The target is the Clp R domain of the chaperone protein ClpB from Brucella suis biovar 1.

Target sequence: IEKYTERVRGFIQSAQTFALSSGNQQFTPEHILKVLIDDDEGLAASLVERAGGRVGDVRMGLQSALEKLPKVSGGNDQLYLSQPLAKVFSLAEELASKAGDSFVTVERLLTALAMEKSAKTSEILSAAGVTPTALNRVINDMRKG

Starting minibinder sequence: SKIAKMYKNYPPKELAKAMLFQMLQAGPKAGRFGREFVKEFRKDPKKLKKVLKAAKKLLKKVKKDKKLRKILEIFIKQLEEELKSQ

Predicted complex (target, then binder):
Amino acid sequence: IEKYTERVRGFIQSAQTFALSSGNQQFTPEHILKVLIDDDEGLAASLVERAGGRVGDVRMGLQSALEKLPKVSGGNDQLYLSQPLAKVFSLAEELASKAGDSFVTVERLLTALAMEKSAKTSEILSAAGVTPTALNRVINDMRKG
Amino acid sequence: SKIAKMYKNYPPKELAKAMLFQMLQAGPKAGRFGREFVKEFRKDPKKLKKVLKAAKKLLKKVKKDKKLRKILEIFIKQLEEELKSQ
Repeated sequence: IEKYTERVRGFIQSAQTFALSSGNQQFTPEHILKVLIDDDEGLAASLVERAGGRVGDVRMGLQSALEKLPKVSGGNDQLYLSQPLAKVFSLAEELASKAGDSFVTVERLLTALAMEKSAKTSEILSAAGVTPTALNRVINDMRKG
Repeated sequence: SKIAKMYKNYPPKELAKAMLFQMLQAGPKAGRFGREFVKEFRKDPKKLKKVLKAAKKLLKKVKKDKKLRKILEIFIKQLEEELKSQ
């Protein structure tokens, strides 16, 4: 968490709020991807499109997956970290480290969401035409100029 | 008991991260969740020792963030006190 940029920390907090307001008990990769794709600045959506993906298909897959998550009645003030999301965070930290990044950025988090096979987001992104290889190419191109 | 139900089968490394997440979310109630974790897993001191080792390793990674450091120190203290009492 210390290794995450302030922007990424903000997205994680927004995803927690979204999960709680939705009545979910578990904090999942789907929640993270949802807030990233819905962001007004559109970085994650832009990366999906530049990688050859279809943002509309991502949104549709997320809606379906989020609707299937268990809900609790009567309110919930505590989320529980799902194993797939714990793995996504670990993978994002590994990706940033291997790239020589001091902090985990939105780009690395999105790539981890696409790579982690235990996460529903990898299936959603793949079905929308987004591959980790394409994301890496787009990210590298952005950093060159 | 919710901690046991939701996290029972997580590996120790993931448990340390999950408890950091849980305690951060709890704010002033963070200590309560750490004590609940210890209570639920006190019959498995081998797992508690592995979680303690993982928590100390995680503490080194987050040393610059005072909020994360403080929360991990609370959890580590609770784990150490339980293991010493056994």

All structures and outcomes here are computed predictions, not measurements.

## Round 1

How does predicted binding shift, if at all, with the binder substitutions Q22->M, V62->Y and L68->V?

Result: Sharply downward, so the starting design remains the parent sequence, the best so far. Binder Q22 hydrogen-bonds to target Q78 and the L79 backbone, while V62 and L68 rest against target E2. The variant has no reliable pose. Methionine lacks glutamine's amide, a plausible cause, though the substitutions cannot be separated.

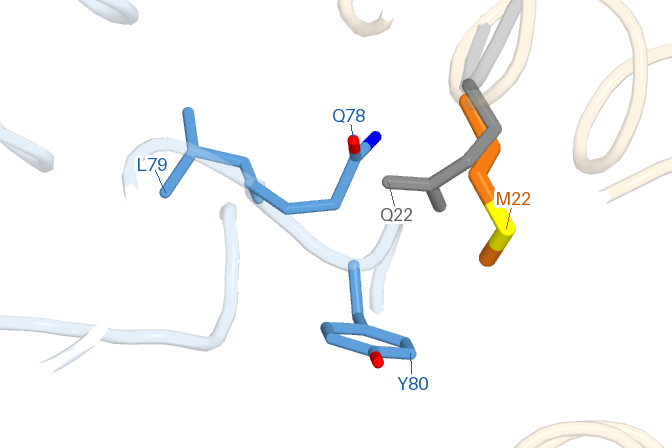
Q22->M near target Q78, L79 and Y80, with the old side chain gray, the new orange and target residues blue. The close-ups each come from a single predicted structure, whose polar contacts are dashed; the description keeps to bonds found in a majority of the models.

## Round 2

Is Q22->W a predicted gain, loss or wash?

Result: A large loss. Changing this helix 2 position alone leaves the binder's placement uncertain. Bulky tryptophan probably cannot reproduce the amide's bonds to the target's Q78–L79 loop.

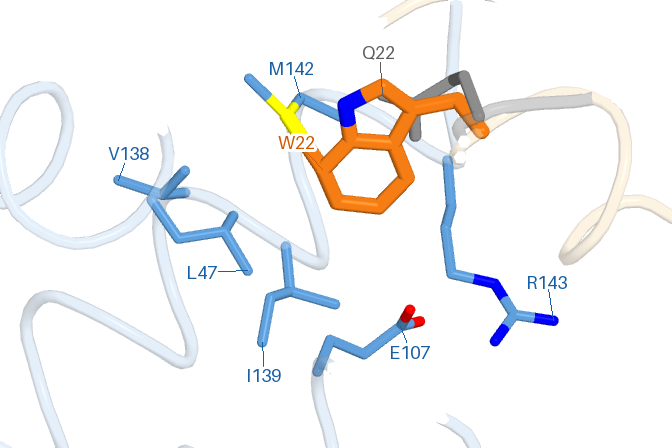
Q22->W near target L47, E107 and M142, with the old binder overlaid on the new pose.

## Round 3

Are F21->L, Q25->G and L68->R together positive, negative or null for predicted affinity?

Result: Strongly negative. In the parent sequence, F21 nestles among target Q16, F27, L79 and L81, and Q25 bonds to the target's L79 backbone. No convincing complex remains, perhaps because leucine fills less space and glycine has no side chain to bond with.

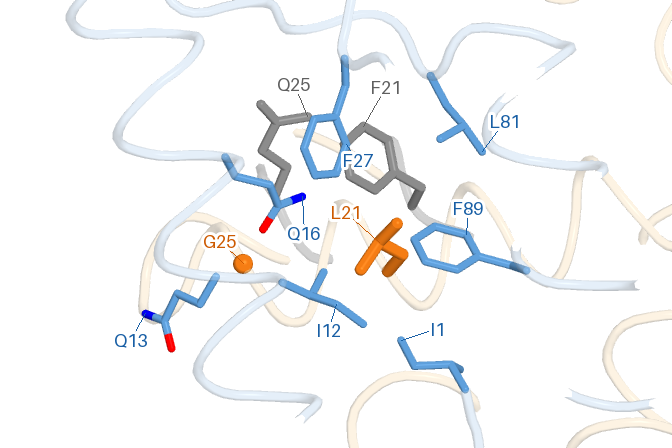
F21->L and Q25->G near target Q16, F27 and L81.

## Round 4

What binding outcome is expected from M6->K and A26->K?

Result: Likely comparable to the parent sequence, which stays. In helix 1, binder K6 keeps methionine's contact with target Y80 but loses target Q26. Lysine's long hydrocarbon stem may serve similarly against the ring. Binder position 26 only grazes target Q78 either way.

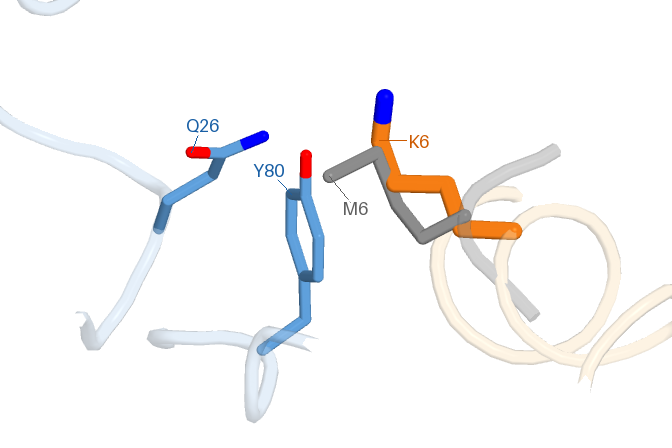
M6->K beside target Q26 and Y80.

## Round 5

Would F21->L and D65->N tighten or loosen the modelled grip?

Result: Loosen it greatly, leaving no dependable pose. Binder D65, in a loop, only brushes target E2, so suspicion falls on losing the well-packed F21 ring.

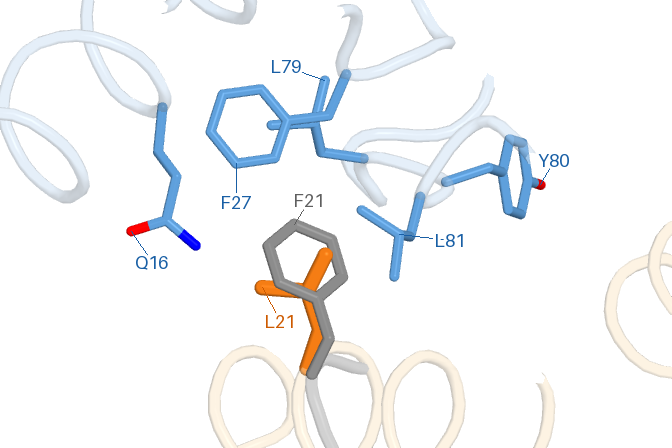
F21->L among target Q16, F27, L79 and L81.

## Round 6

Is predicted binding gained or reduced with Q22->F and Q25->Y?

Result: Greatly reduced. Both binder glutamines hydrogen-bond to the target's L79 backbone. Aromatic rings probably cannot match that geometry, and the variant finds no clear placement.

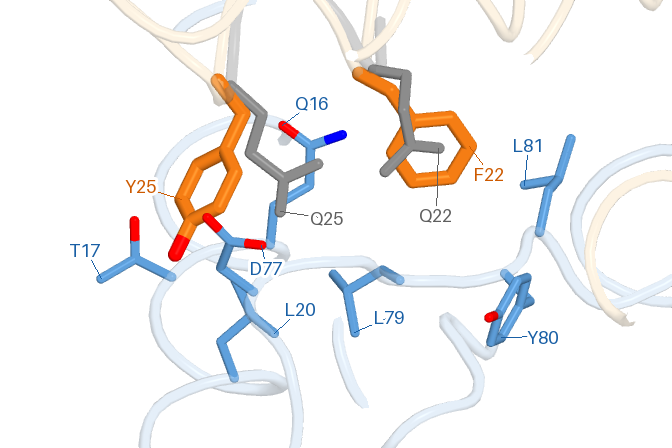
Q22->F and Q25->Y near target Q16, L79 and Y80, with the old binder overlaid on the new pose.

## Round 7

How does predicted binding shift with E14->Q and A26->N?

Result: Downward. Binder E14, in helix 2, hydrogen-bonds to target Q83, while A26 hardly reaches the target. Glutamine could bond too, and the new pose is uncertain, so contacts do not explain the drop.

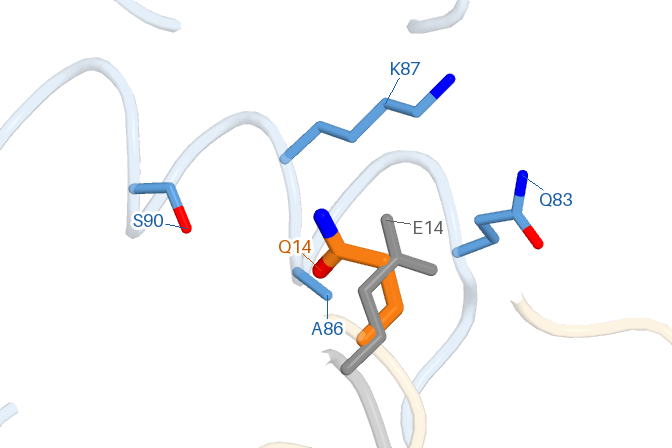
E14->Q near target Q83, A86 and K87.

## Round 8

Do Y7->W, A26->Q and K64->W make a predicted gain, loss or wash?

Result: A heavy loss, with no trustworthy pose. Binder Y7 lies against target Y80 and bonds to the L81 backbone, whereas binder A26 and K64 are peripheral. Tryptophan, larger and lacking the hydroxyl, is the likeliest cause.

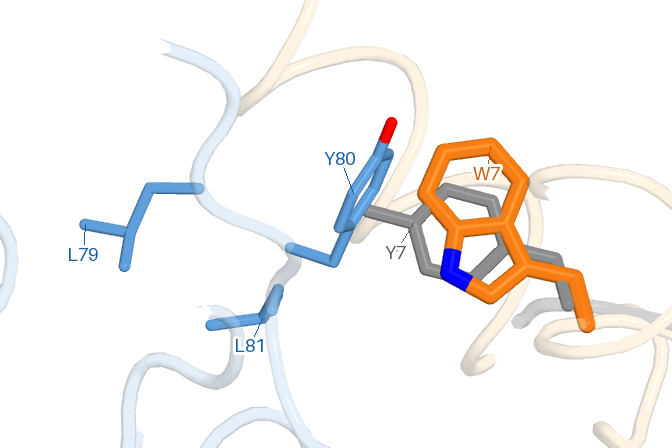
Y7->W beside target L79, Y80 and L81.

## Round 9

Would you rate K2->V with M6->I as positive, negative or null for predicted affinity?

Result: Null, most likely, and neither is kept. Binder position 2 lets go of target Y80, while I6 still touches it but loses target Q26. The K2 contact appears dispensable.

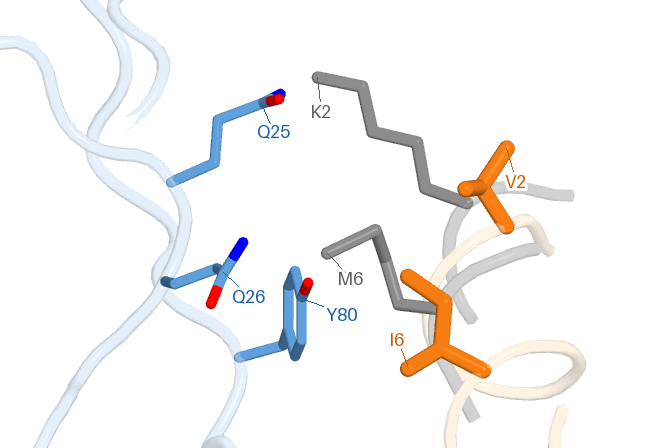
K2->V and M6->I near target Q26 and Y80.

## Round 10

What binding outcome is expected from Y7->F, Y10->N and F21->L?

Result: Severely impaired relative to the parent sequence. Both binder tyrosines bond to the target backbone at L81, and Y10 also at Q83. Removing their hydroxyls along with the F21 ring plausibly explains why no reliable complex emerges.

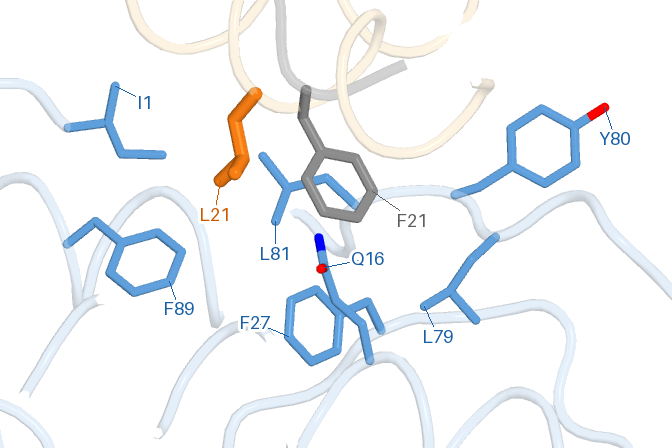
F21->L near target F27, L79, L81 and F89.

## Round 11

Would Q25->D tighten or loosen the modelled grip?

Result: Loosen it greatly. Binder Q25 lies along target Q78 and L79, bonding to the latter's backbone. Aspartate is shorter, charged and lacks a side-chain hydrogen-bond donor, which may be why the pose becomes uncertain.

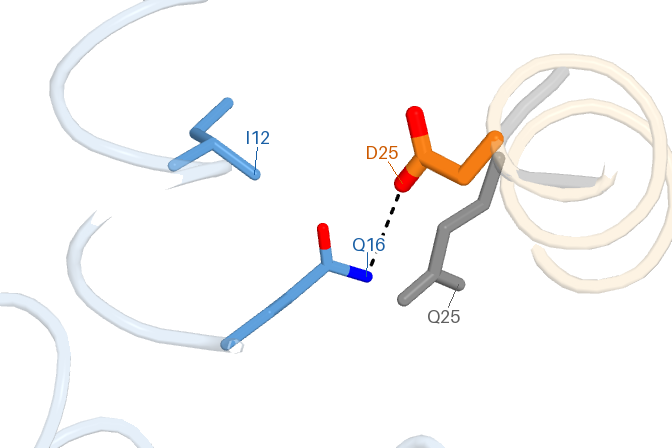
Q25->D near target I12 and Q16, with the old binder overlaid on the new pose.

## Round 12

Is predicted binding gained or reduced with E81->S?

Result: Neither; it is about unchanged, and the parent sequence stays. This position in binder helix 5 makes no lasting target contact with either side chain.

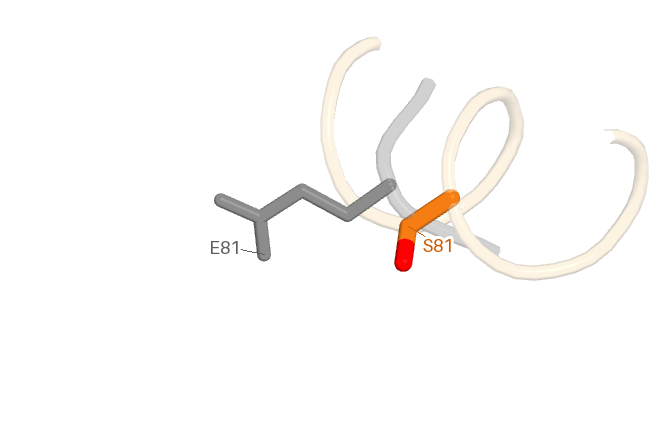
E81->S, with no target residue close enough to draw.

## Round 13

How does predicted binding shift with Q25->T?

Result: Steeply downward, without a dependable pose. Threonine is neutral and polar but short, like aspartate. Together these variants suggest that reaching the target's L79 backbone takes glutamine's length.

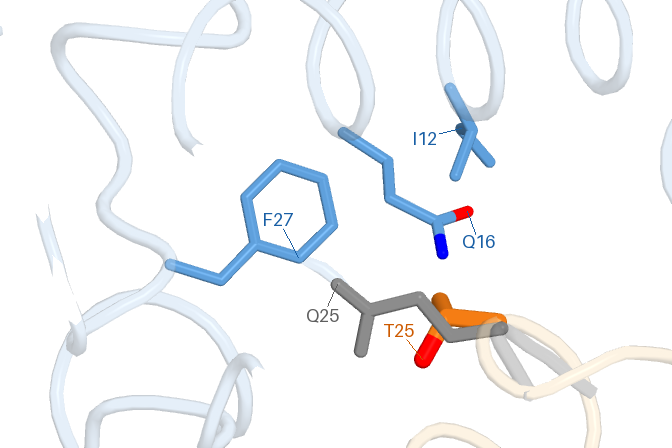
Q25->T near target I12, Q16 and F27, with the old binder overlaid on the new pose.

## Round 14

Are M6->N, G31->A and F33->V a predicted gain, loss or wash?

Result: A gain, and all three enter the parent sequence. Binder N6 stays against target Y80 and hydrogen-bonds to target Q26. In helix 3, V33 gives up phenylalanine's contact with target Q78, and A31 stays off the interface, where alanine may steady the helix better than glycine. No single substitution can take the credit.

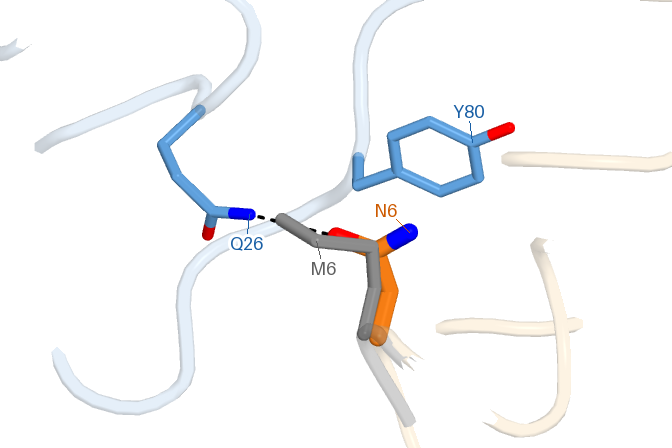
M6->N beside target Q26 and Y80.

## Round 15

Are K17->H and K61->Y positive, negative or null for predicted affinity?

Result: Strongly positive, and both are carried forward. Binder H17, in helix 2, trades lysine's salt bridge with target E93 for hydrogen bonds to S90 and E93, while still touching F89. In helix 4, K61 hardly meets the target, but Y61 leans on target E93. Both rings may fit this target helix better, though their shares are unknown.

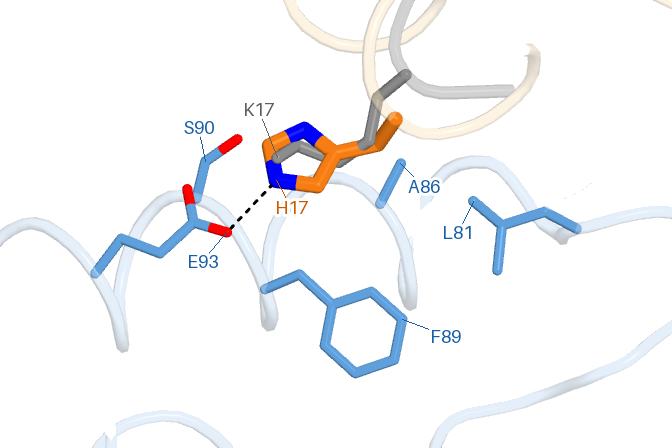
K17->H near target F89, S90 and E93.

## Round 16

What binding outcome is expected from H17->F and Y61->K?

Result: Probably impaired, so the parent sequence stays. Binder F17 still touches target F89, S90 and E93 but cannot make histidine's hydrogen bonds, and K61 only skims target E93 and S102. Either change could matter.

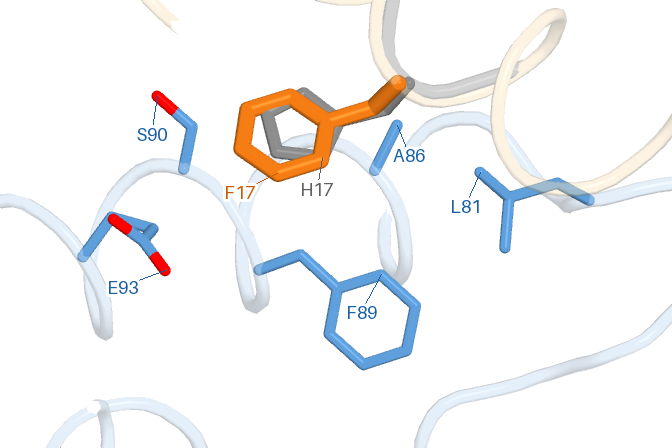
H17->F near target F89, S90 and E93.

## Round 17

Would H17->L, Q22->N and Y61->K tighten or loosen the modelled grip?

Result: Loosen it greatly. Binder L17 settles against target L81, A86 and F89 without hydrogen bonds. The shorter N22 keeps the bond to the target's L79 backbone but loses Q78. A new salt bridge from binder K61 to target E93 apparently cannot compensate.

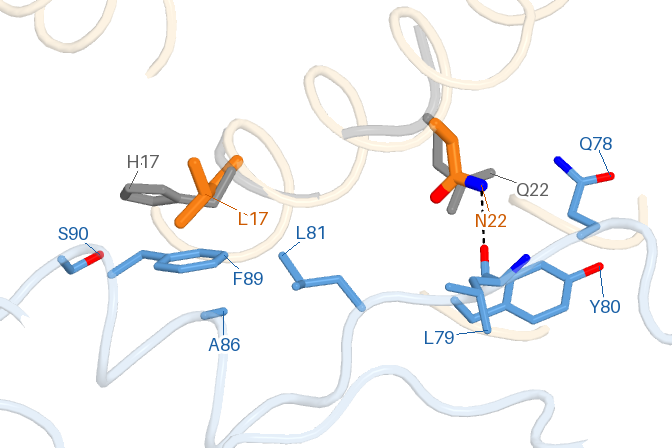
H17->L and Q22->N near target Q78, L79, L81 and F89.

## Round 18

Is predicted binding gained or reduced with N6->M?

Result: Neither; it is about the same, and N6 stays. Both side chains rest on target Y80, and the bond to target Q26 is already absent in this parent sequence. This reversal hints that round 14 owes more to its helix 3 substitutions.

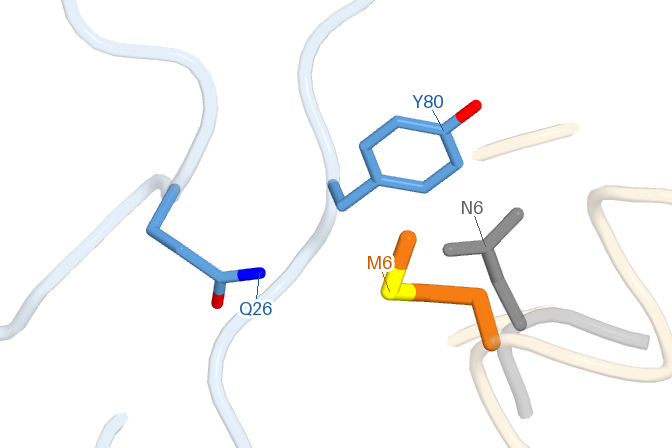
N6->M beside target Q26 and Y80.

## Round 19

How does predicted binding shift with K67->I?

Result: Upward, and the substitution is kept. In binder helix 5, K67 scarcely reaches target R9, whereas I67 packs against it. Isoleucine probably suits arginine's hydrocarbon stem while removing repulsion between positive charges.

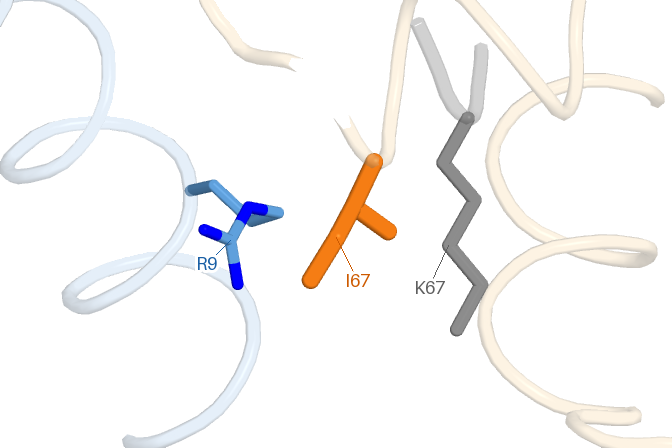
K67->I beside target R9.

## What the predictions favor

The best design carries M6->N, K17->H, G31->A, F33->V, K61->Y and K67->I, and its predicted binding is far better than the starting design's.

Final sequence: SKIAKNYKNYPPKELAHAMLFQMLQAGPKAARVGREFVKEFRKDPKKLKKVLKAAKKLLKYVKKDKILRKILEIFIKQLEEELKSQ

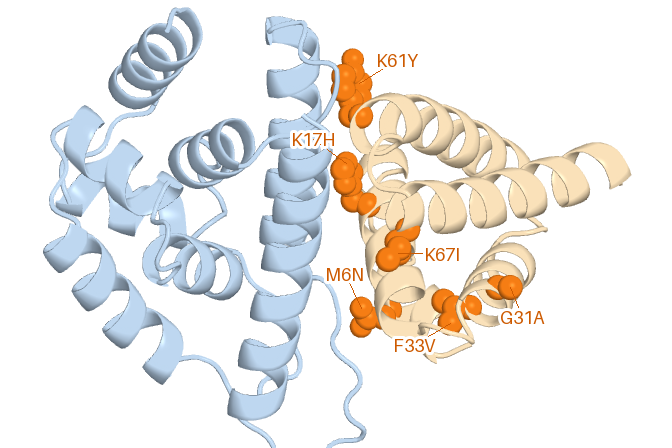
The final complex, with the target pale blue, the binder pale orange and side chains that differ from the start as orange spheres.

The predictions favor a binder that hydrogen-bonds along target Q78–Q83, especially to its backbone. Glutamines at binder positions 22 and 25 have the clearest support. Combined substitutions also point to keeping binder Y7, Y10 and E14 along that stretch, and aromatic F21 against target F27, L79 and L81.

Near target E93, they favor rings that can also hydrogen-bond: binder H17 paired with Y61, which in the final model also reaches target S97, F103 and V104. Facing target R9, hydrophobic isoleucine is preferred at binder position 67. The small helix 3 residues A31 and V33 may help indirectly, while binder positions 2, 6 and 81 tolerate the changes tried.

The predictions argue against bulky hydrophobic residues at binder position 22, short side chains at 25, leucine at 21 and lysine beside target R9.